# Nanobody substitutions against a Gracilibacillus AraC family transcriptional regulator

Target: MSNYKILEKDAFRFIGFKTKLEGSVNIHAEEFSSQKTEFFKGIIHDGKMALLQPLSESKYGYGVVTTDKKTAYYYAGVRTTQKGIAGTEEVLFSGGKYLVLSDEGGLSRLAFDKLENQAFNQILTNDFEYTYNGKPIAEVLLNGNPADAEVEVWIPIE

Starting nanobody, numbered sequentially: DVQLVESGGGLVQPGGSLRLSCAYSGSTSSIAFVDWYRQAPGKERELVAGILPGGTNYADSTNYADSVKGRFTISRDSAKNTVYLQMNSLKPEDTAVYYCNALRMGVFSSTDYWGQGTQVTVSS

Co-folded model of the target and the binder:
């Protein structure tokens, strides 16, 4: 059985650098894995994520997936109440219930992919009490080490 | 404070095989990617193959340049901190210095480490 919790979270604000995901609107589509990896790798390597570090409320790194039903978008950034910087966009997370999955070990991208697959293909099925409400999903790196990661995925539910 | 040691290069005939090794040591806990690059005479350095370690819970993920797909295989031995490049069906255009690159990743920054390179020559 997949290890998950249902938690009530307060609303919070994220800022990050955005990219378009190609090939599907489905957040667990396997073609998104390499796109997300190359995006994160690039903006960290280029020094863009370093610009966000002084704004961050925590040591956590955030990946965020949004969709407008035709296009999926991915963001890399931080939780903050401060103004964003050039090239970043704001995503608002509503207060309410979240399905929270966690894992540790190995590369964070692969852990996020596994947890998202479990969430949508094993947990959020027709018999589950709650459904995904279409709002932004957070991929959260808790320990600052994407190579030997401690992660959570936060999926808003109703 | 990450050291990379490449080995396994040499002279081989067309159609032959070589296995390159990249052993990495030092402060390795944050190494997210280990890639092979090559640089032929008069050309820019190009990515050949990369591997994303999956750890104990996940399969490794690999990628290849189009020019080597189906002929080269990247793999790793996590117990030895070593990444391999198995090169089969070698062609003269594969002649290059092959470099190992390790990328240390944090949330906000990264560092590249490079080995000294190993020469591969494919010639009659």
């Amino acid at each position: 059985m997949s290890n998950y919790k249902i938690l009530e979270k307060d609303a919070f604000r994220f800022i990050g650098f955005k990219t378009k995901l190609e090939g599907s609107v489905n957040i667990h589509a396997e073609e998104f894995s390499s796109q997300k990896t190359e995006f994160f790798k690039g903006i960290i390597h280029d020094g863009k994520m370093a610009l966000l570090q002084p704004l961050s409320e925590s040591k956590y790194g955030y990946g965020v997936v949004t969709t407008d039903k035709k296009t999926a978008y991915y963001y890399a950034g931080v939780r903050t109440t401060q103004k964003g910087i050039a090239g970043t966009e704001e995503v608002l997370f509503s207060g309410g219930k979240y399905l929270v999955l966690s894992d540790e070990g190995g590369l964070s991208r692969l852990a996020f992919d596994k947890l998202e697959n479990q969430a949508f293909n094993q947990i959020l099925t027709n018999d589950f009490e709650y459904t995904y409400n279409g709002k932004p999903i957070a991929e959260v790196l808790l320990n600052g080490n994407p190579a030997d990661a401690e992660v959570e995925v936060w999926i808003p539910i109703e | 404070d990450v050291q990379l040691v490449e080995s396994g290069g040499g002279l081989v005939q067309p159609g032959g095989s070589l296995r390159l090794s990249c052993a990495y040591s030092g402060s390795t806990s944050s190494i997210a990617f280990v890639d092979w690059y090559r640089q032929a005479p008069g050309k820019e350095r190009e990515l050949v193959a990369g591997i994303l370690p999956g750890g104990t819970n996940y399969a490794d993920s690999t990628n290849y340049a189009d020019s080597v797909k189906g002929r080269f295989t990247i793999s790793r031995d996590s117990a030895k901190n070593t990444v391999y490049l198995q090169m089969n069906s070698l062609k003269p255009e594969d002649t290059a210095v092959y470099y190992c690159n390790a990328l240390r990743m944090g949330v906000f920054s990264s560092t590249d480490y490079w080995g000294q390179g190993t020469q591969v020559t494919v010639s009659s």

All structures and outcomes here were computed, and binding was never measured.

## I31Y/S109M

Binder Ile31 (CDR1) grazed target Ala147, and binder Ser109 (CDR3) grazed target Ile44. Checked in silico, I31Y/S109M looked like a large downgrade from the starting design. No reliable pose emerged; the bulkier side chains may have lacked room.

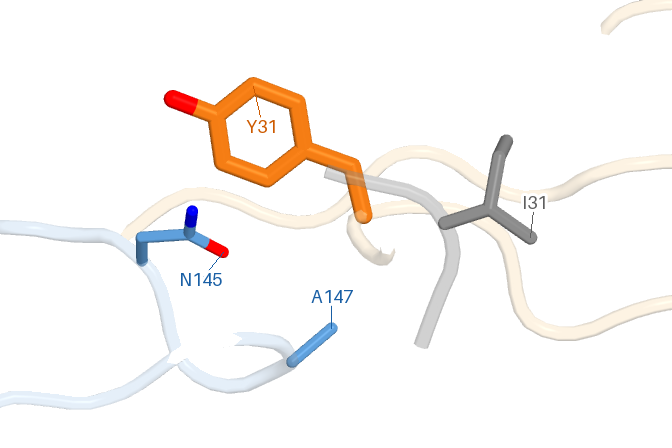
I31Y near target Asn145 and Ala147, with the old side chain gray, the new orange and target residues blue. Throughout, dashed lines are the polar contacts of just the one model drawn; the text follows the consensus of the predictions, so the two can differ.

## D35N/V107A

Binder Asp35 (CDR1) formed a salt bridge with target Lys41, while binder Val107 (CDR3) packed against target Gly61, Leu141 and Gly144. Prediction placed D35N/V107A below the incumbent. Its pose was uncertain, and losing either the charge or the nonpolar bulk could have been responsible.

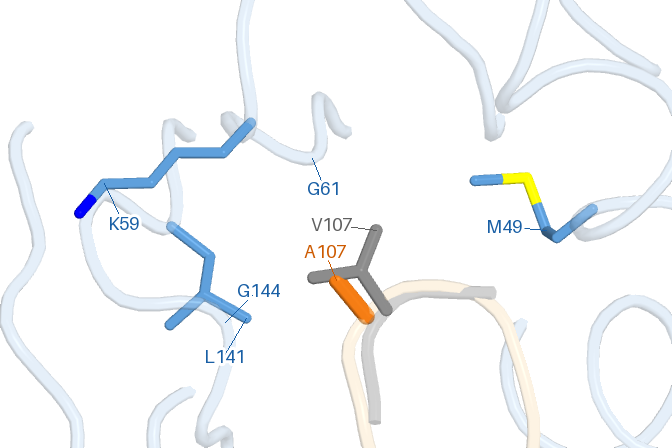
V107A near target Gly61, Leu141 and Gly144.

## L52T/F108H

Binder Leu52 (CDR2) rested on target Thr37. Binder Phe108 (CDR3) lay against target Met49, Gln53 and Val78, with a backbone hydrogen bond to target Ala50. With L52T/F108H, the nanobody was expected to bind far less strongly. It had no dependable pose; smaller, more polar histidine probably suited that largely nonpolar patch poorly.

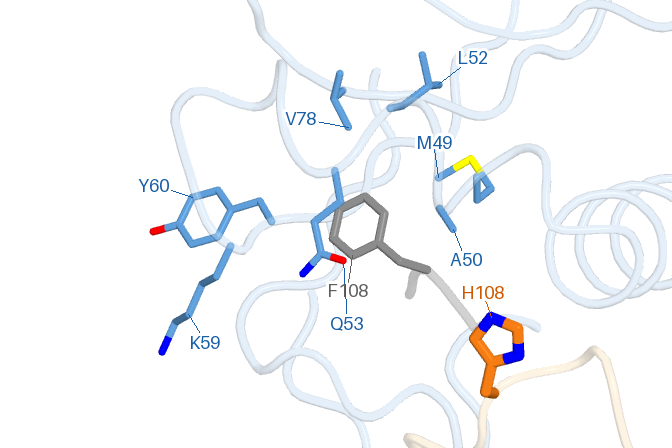
F108H, laid onto the earlier pose, near target Met49, Gln53 and Val78.

## S30R/F108S

Binder Ser30 (CDR1) brushed target Asn145 and Ala147, and binder Phe108 covered the target's Met49 patch. Set against the incumbent, S30R/F108S showed far inferior predicted binding. The model could not place it confidently. Losing the ring was a likely cause, although the arginine may have contributed.

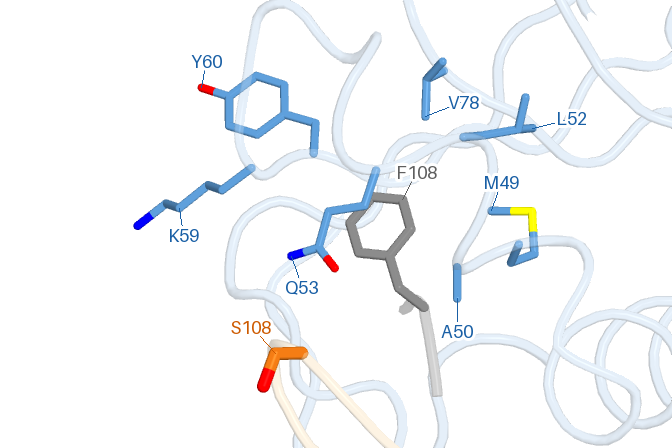
F108S, laid onto the earlier pose, near target Met49, Gln53 and Val78.

## G106Y/F108W

In CDR3, Gly106 skimmed target Ile44, Gly144 and Pro146, while Phe108 sat on the Met49 patch. The computed check showed an upgrade, and G106Y/F108W became the incumbent.

Binder Tyr106 packed against target Asn145. Binder Trp108 kept target Met49, Gln53 and Val78, though not the Ala50 hydrogen bond. Binder Met105 reached target Pro146, and binder Val107 traded target Gly61 for a backbone hydrogen bond with target Gly144. The added aromatic surface plausibly seated the loop better.

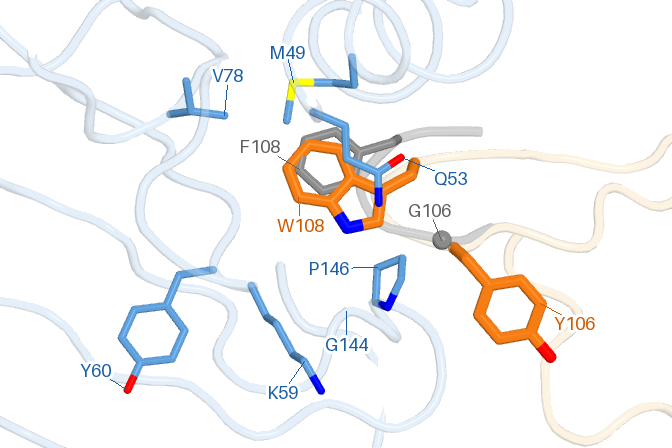
F108W and G106Y near target Met49, Gln53, Val78, Gly144 and Pro146.

## S30N/P53V

Binder Ser30 lay at the edge of target Asn145 and Ala147, and binder Pro53 (CDR2) leaned on target Leu107. Modelling ranked S30N/P53V above the incumbent, so both substitutions were kept. Binder Asn30 hydrogen-bonded to target Asn145, a pairing of amides that may explain the gain. Binder Val53 only grazed target Leu107, which binder Leu52 now packed against.

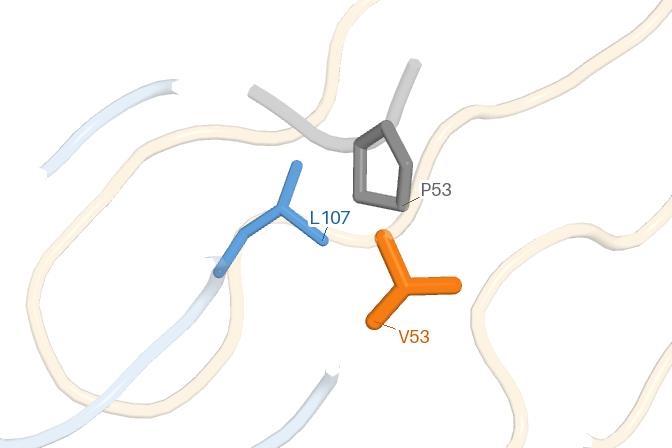
P53V beside target Leu107.

## F33Y/L52G

Binder Phe33 (CDR1) packed against target Thr37 and Lys41, and binder Leu52 against target Leu107. F33Y/L52G was predicted to bind more strongly and was carried forward.

Binder Tyr33 kept both contacts and added target Leu107, perhaps using space vacated by Gly52. Binder Ala32 gained target Ala147, and framework Ser61 gained target Leu110. Binder Leu103 and Asp112 lost their contacts with target His45.

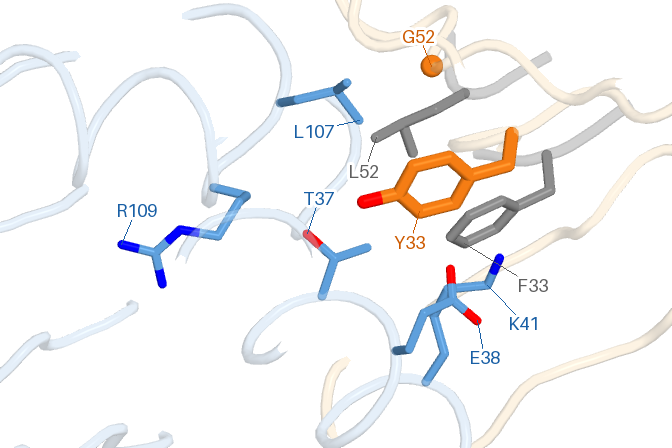
F33Y and L52G near target Thr37, Lys41 and Leu107.

## V107K/W108S

Binder Val107 held target Leu141 and Gly144, and binder Trp108 covered the Met49 patch. Beside the incumbent, V107K/W108S had far inferior modelled binding. Binder Lys107 kept the Gly144 contacts but lost Leu141, Ser108 scarcely reached the patch, and Met105 left target Lys41. Lost nonpolar packing was the probable cause.

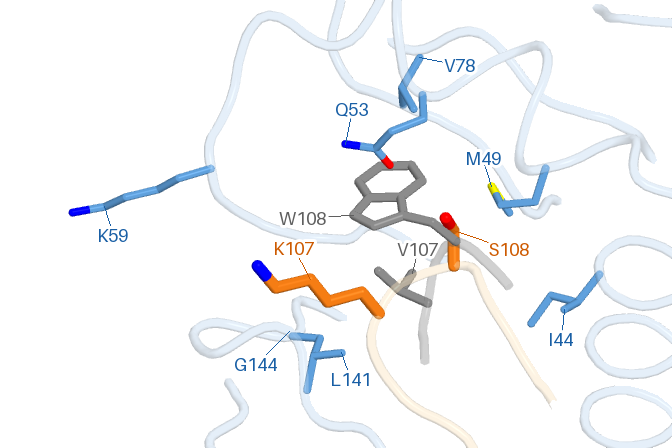
W108S and V107K near target Met49, Val78, Leu141 and Gly144.

## G55D/Y106F

Binder Gly55 (CDR2) lightly touched target Gly106 and Ala147. Binder Tyr106, in this comparison, only skimmed target Ile44, Gly144 and Pro146. In silico, G55D/Y106F looked like a large downgrade. Binder Asp55 found no steady partner, and Phe106 remained peripheral. The contacts did not explain so large a drop.

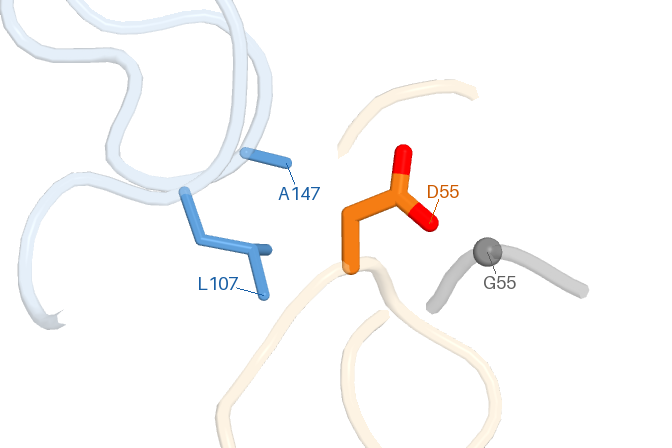
G55D, with the old binder laid onto the new pose, near target Leu107 and Ala147.

## I31L/L103I

Binder Ile31 grazed target Ala147, and binder Leu103 (CDR3) packed against target Lys41. Prediction put I31L/L103I above the incumbent, which it replaced.

Binder Leu31 and Ile103 touched those same partners only lightly. Elsewhere, binder Tyr58 (CDR2) hydrogen-bonded to the backbone of target Leu110, while framework Asn63 packed against target Ser34 and hydrogen-bonded to target Glu38. The benefit was probably indirect, through altered seating.

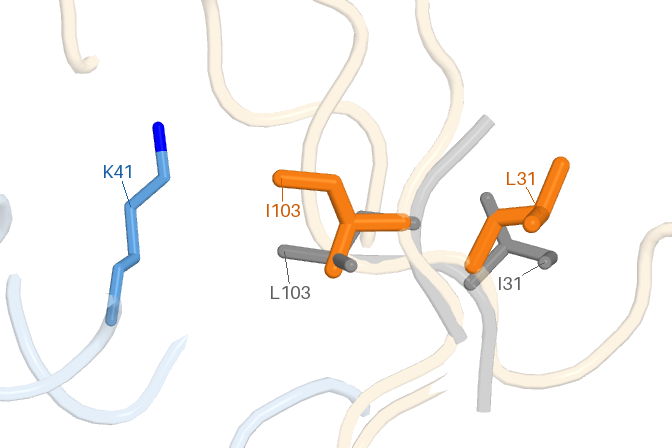
L103I and I31L, with target Lys41.

## V107S/S110A

Binder Val107 packed against target Leu141 and Gly144, and binder Ser110 (CDR3) brushed target Ile44 and His45. Carrying V107S/S110A, the nanobody was expected to bind far less strongly.

Binder Ser107 retained only its backbone hydrogen bond, suggesting that valine's nonpolar side chain mattered. Binder Ala110 packed against target Ile44, and Ile103 and Tyr106 gained packing, but the Tyr58 hydrogen bond and some Asn63 and Met105 packing disappeared.

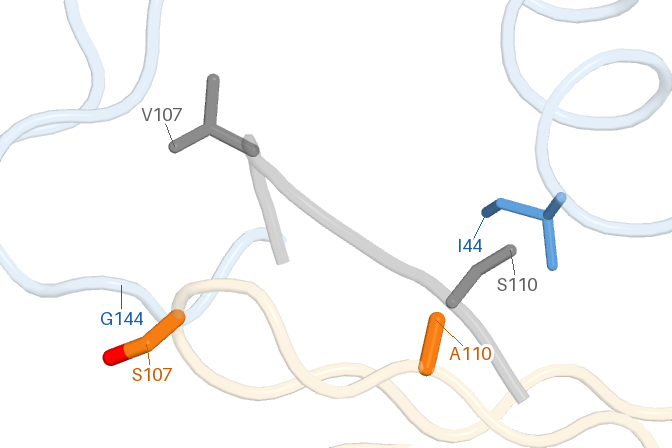
V107S and S110A, with the old binder laid onto the new pose, near target Ile44 and Gly144.

## A59Y/W108K

Binder Ala59 (CDR2) just reached target Leu110, while binder Trp108 lay on the Met49 patch. The computed binding of A59Y/W108K was far inferior to the incumbent's. No reliable pose was found. Charged lysine was presumably a poor substitute for the ring, though the tyrosine's effect could not be separated.

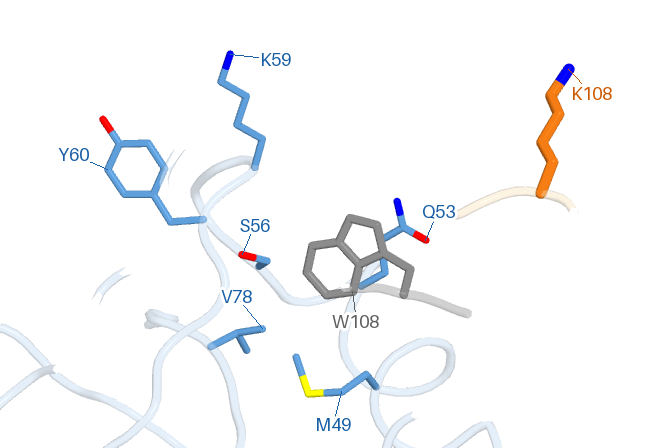
W108K, laid onto the earlier pose, near target Met49, Gln53 and Val78.

## G52N/S110D

Binder Gly52 grazed target Leu107, and binder Ser110 grazed target Ile44 and His45. The computed check showed G52N/S110D to be a large downgrade. Binder Asn52 packed against target Leu107, but Asp110 had no stable contact. Binder Tyr58 lost its hydrogen bond and met target Gly106, while binder Asn63 left target Ser34. Refilling position 52 or adding an unpaired charge may have shifted the binder.

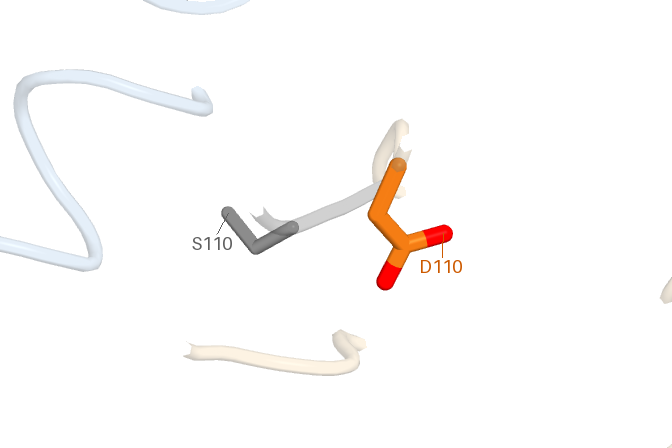
S110D, with the old binder laid onto the new pose and no target residue close enough to draw.

## V53A/Y106F

Binder Val53 brushed target Leu107, and binder Tyr106 skimmed target Ile44, Gly144 and Pro146. Modelling placed V53A/Y106F far below the incumbent.

Binder Ala53 stayed marginal, and Phe106 packed against target Asn145. Binder Asn57 and Tyr58 hydrogen-bonded to target Glu104 and Asp103, respectively, but the bonds to target Leu110 and Glu38 vanished. Both Y106F candidates fared poorly, hinting at a role for the hydroxyl, although no contact showed one.

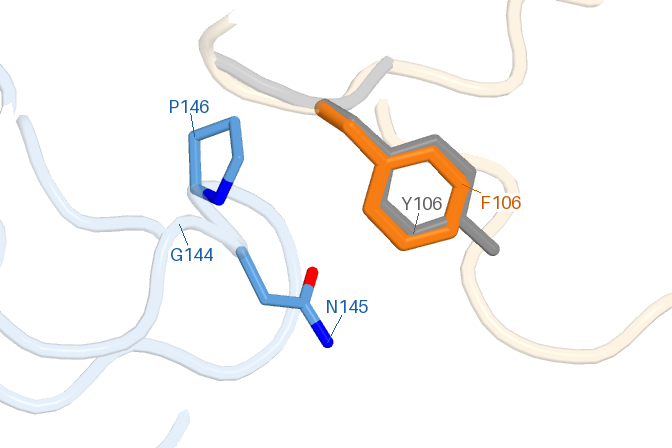
Y106F near target Gly144, Asn145 and Pro146.

## Y106V/D112A

In CDR3, Tyr106 lightly touched target Ile44, Gly144 and Pro146, and Asp112 grazed target His45. Y106V/D112A was predicted to bind less strongly. Binder Val106 kept those light contacts, while Ala112 had no steady one. Binder Tyr58 moved its hydrogen bond from target Leu110 to Asp103, and binder Asn63 left target Ser34, again suggesting less favorable seating.

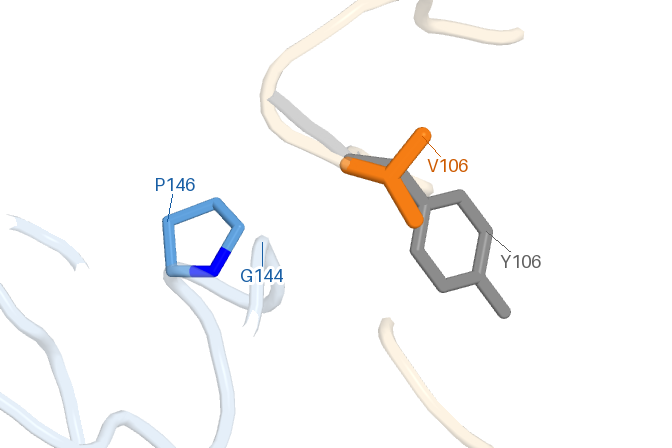
Y106V near target Gly144 and Pro146.

## Final design and target preferences

The best design carried S30N/I31L/F33Y/L52G/P53V/L103I/G106Y/F108W. It had a confidently modelled interface and far better predicted binding than the start.

Final sequence: DVQLVESGGGLVQPGGSLRLSCAYSGSTSNLAYVDWYRQAPGKERELVAGIGVGGTNYADSTNYADSVKGRFTISRDSAKNTVYLQMNSLKPEDTAVYYCNAIRMYVWSSTDYWGQGTQVTVSS

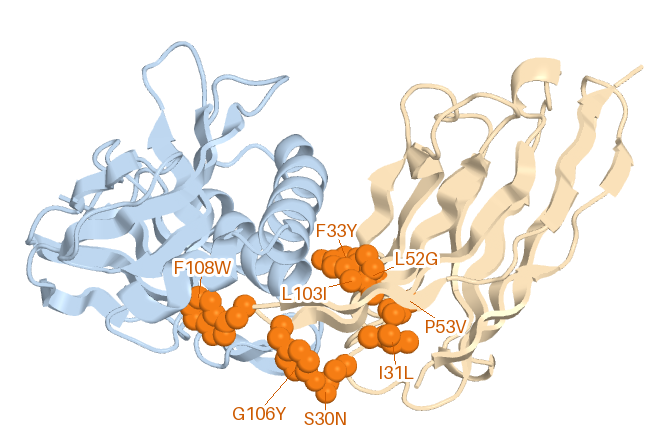
The final complex, with the target pale blue, the binder pale orange and substituted side chains as orange spheres.

Substitutions always came in pairs, so individual roles remained inferences. In CDR3, the predictions favored a large aromatic at 108 against target Met49, Gln53 and Val78, and nonpolar Val107 against target Leu141 and Gly144. They also favored tyrosine at 106, while binder Met105 spanned target Lys41, Ile44 and Pro146.

In CDR1, the favored arrangement had aromatic Tyr33 on target Thr37, Lys41 and Leu107, with CDR2 Gly52 leaving room. Acidic binder Asp35 paired with target Lys41, and the binder Asn30 amide with target Asn145. Binder Tyr58 and Asn63 supplied hydrogen bonds to the target's Leu110 backbone and Glu38.

The predictions disfavored candidates with small, polar or charged replacements at binder 107 and 108, unpartnered aspartates at 55 or 110, or changes that displaced binder Tyr58 and Asn63.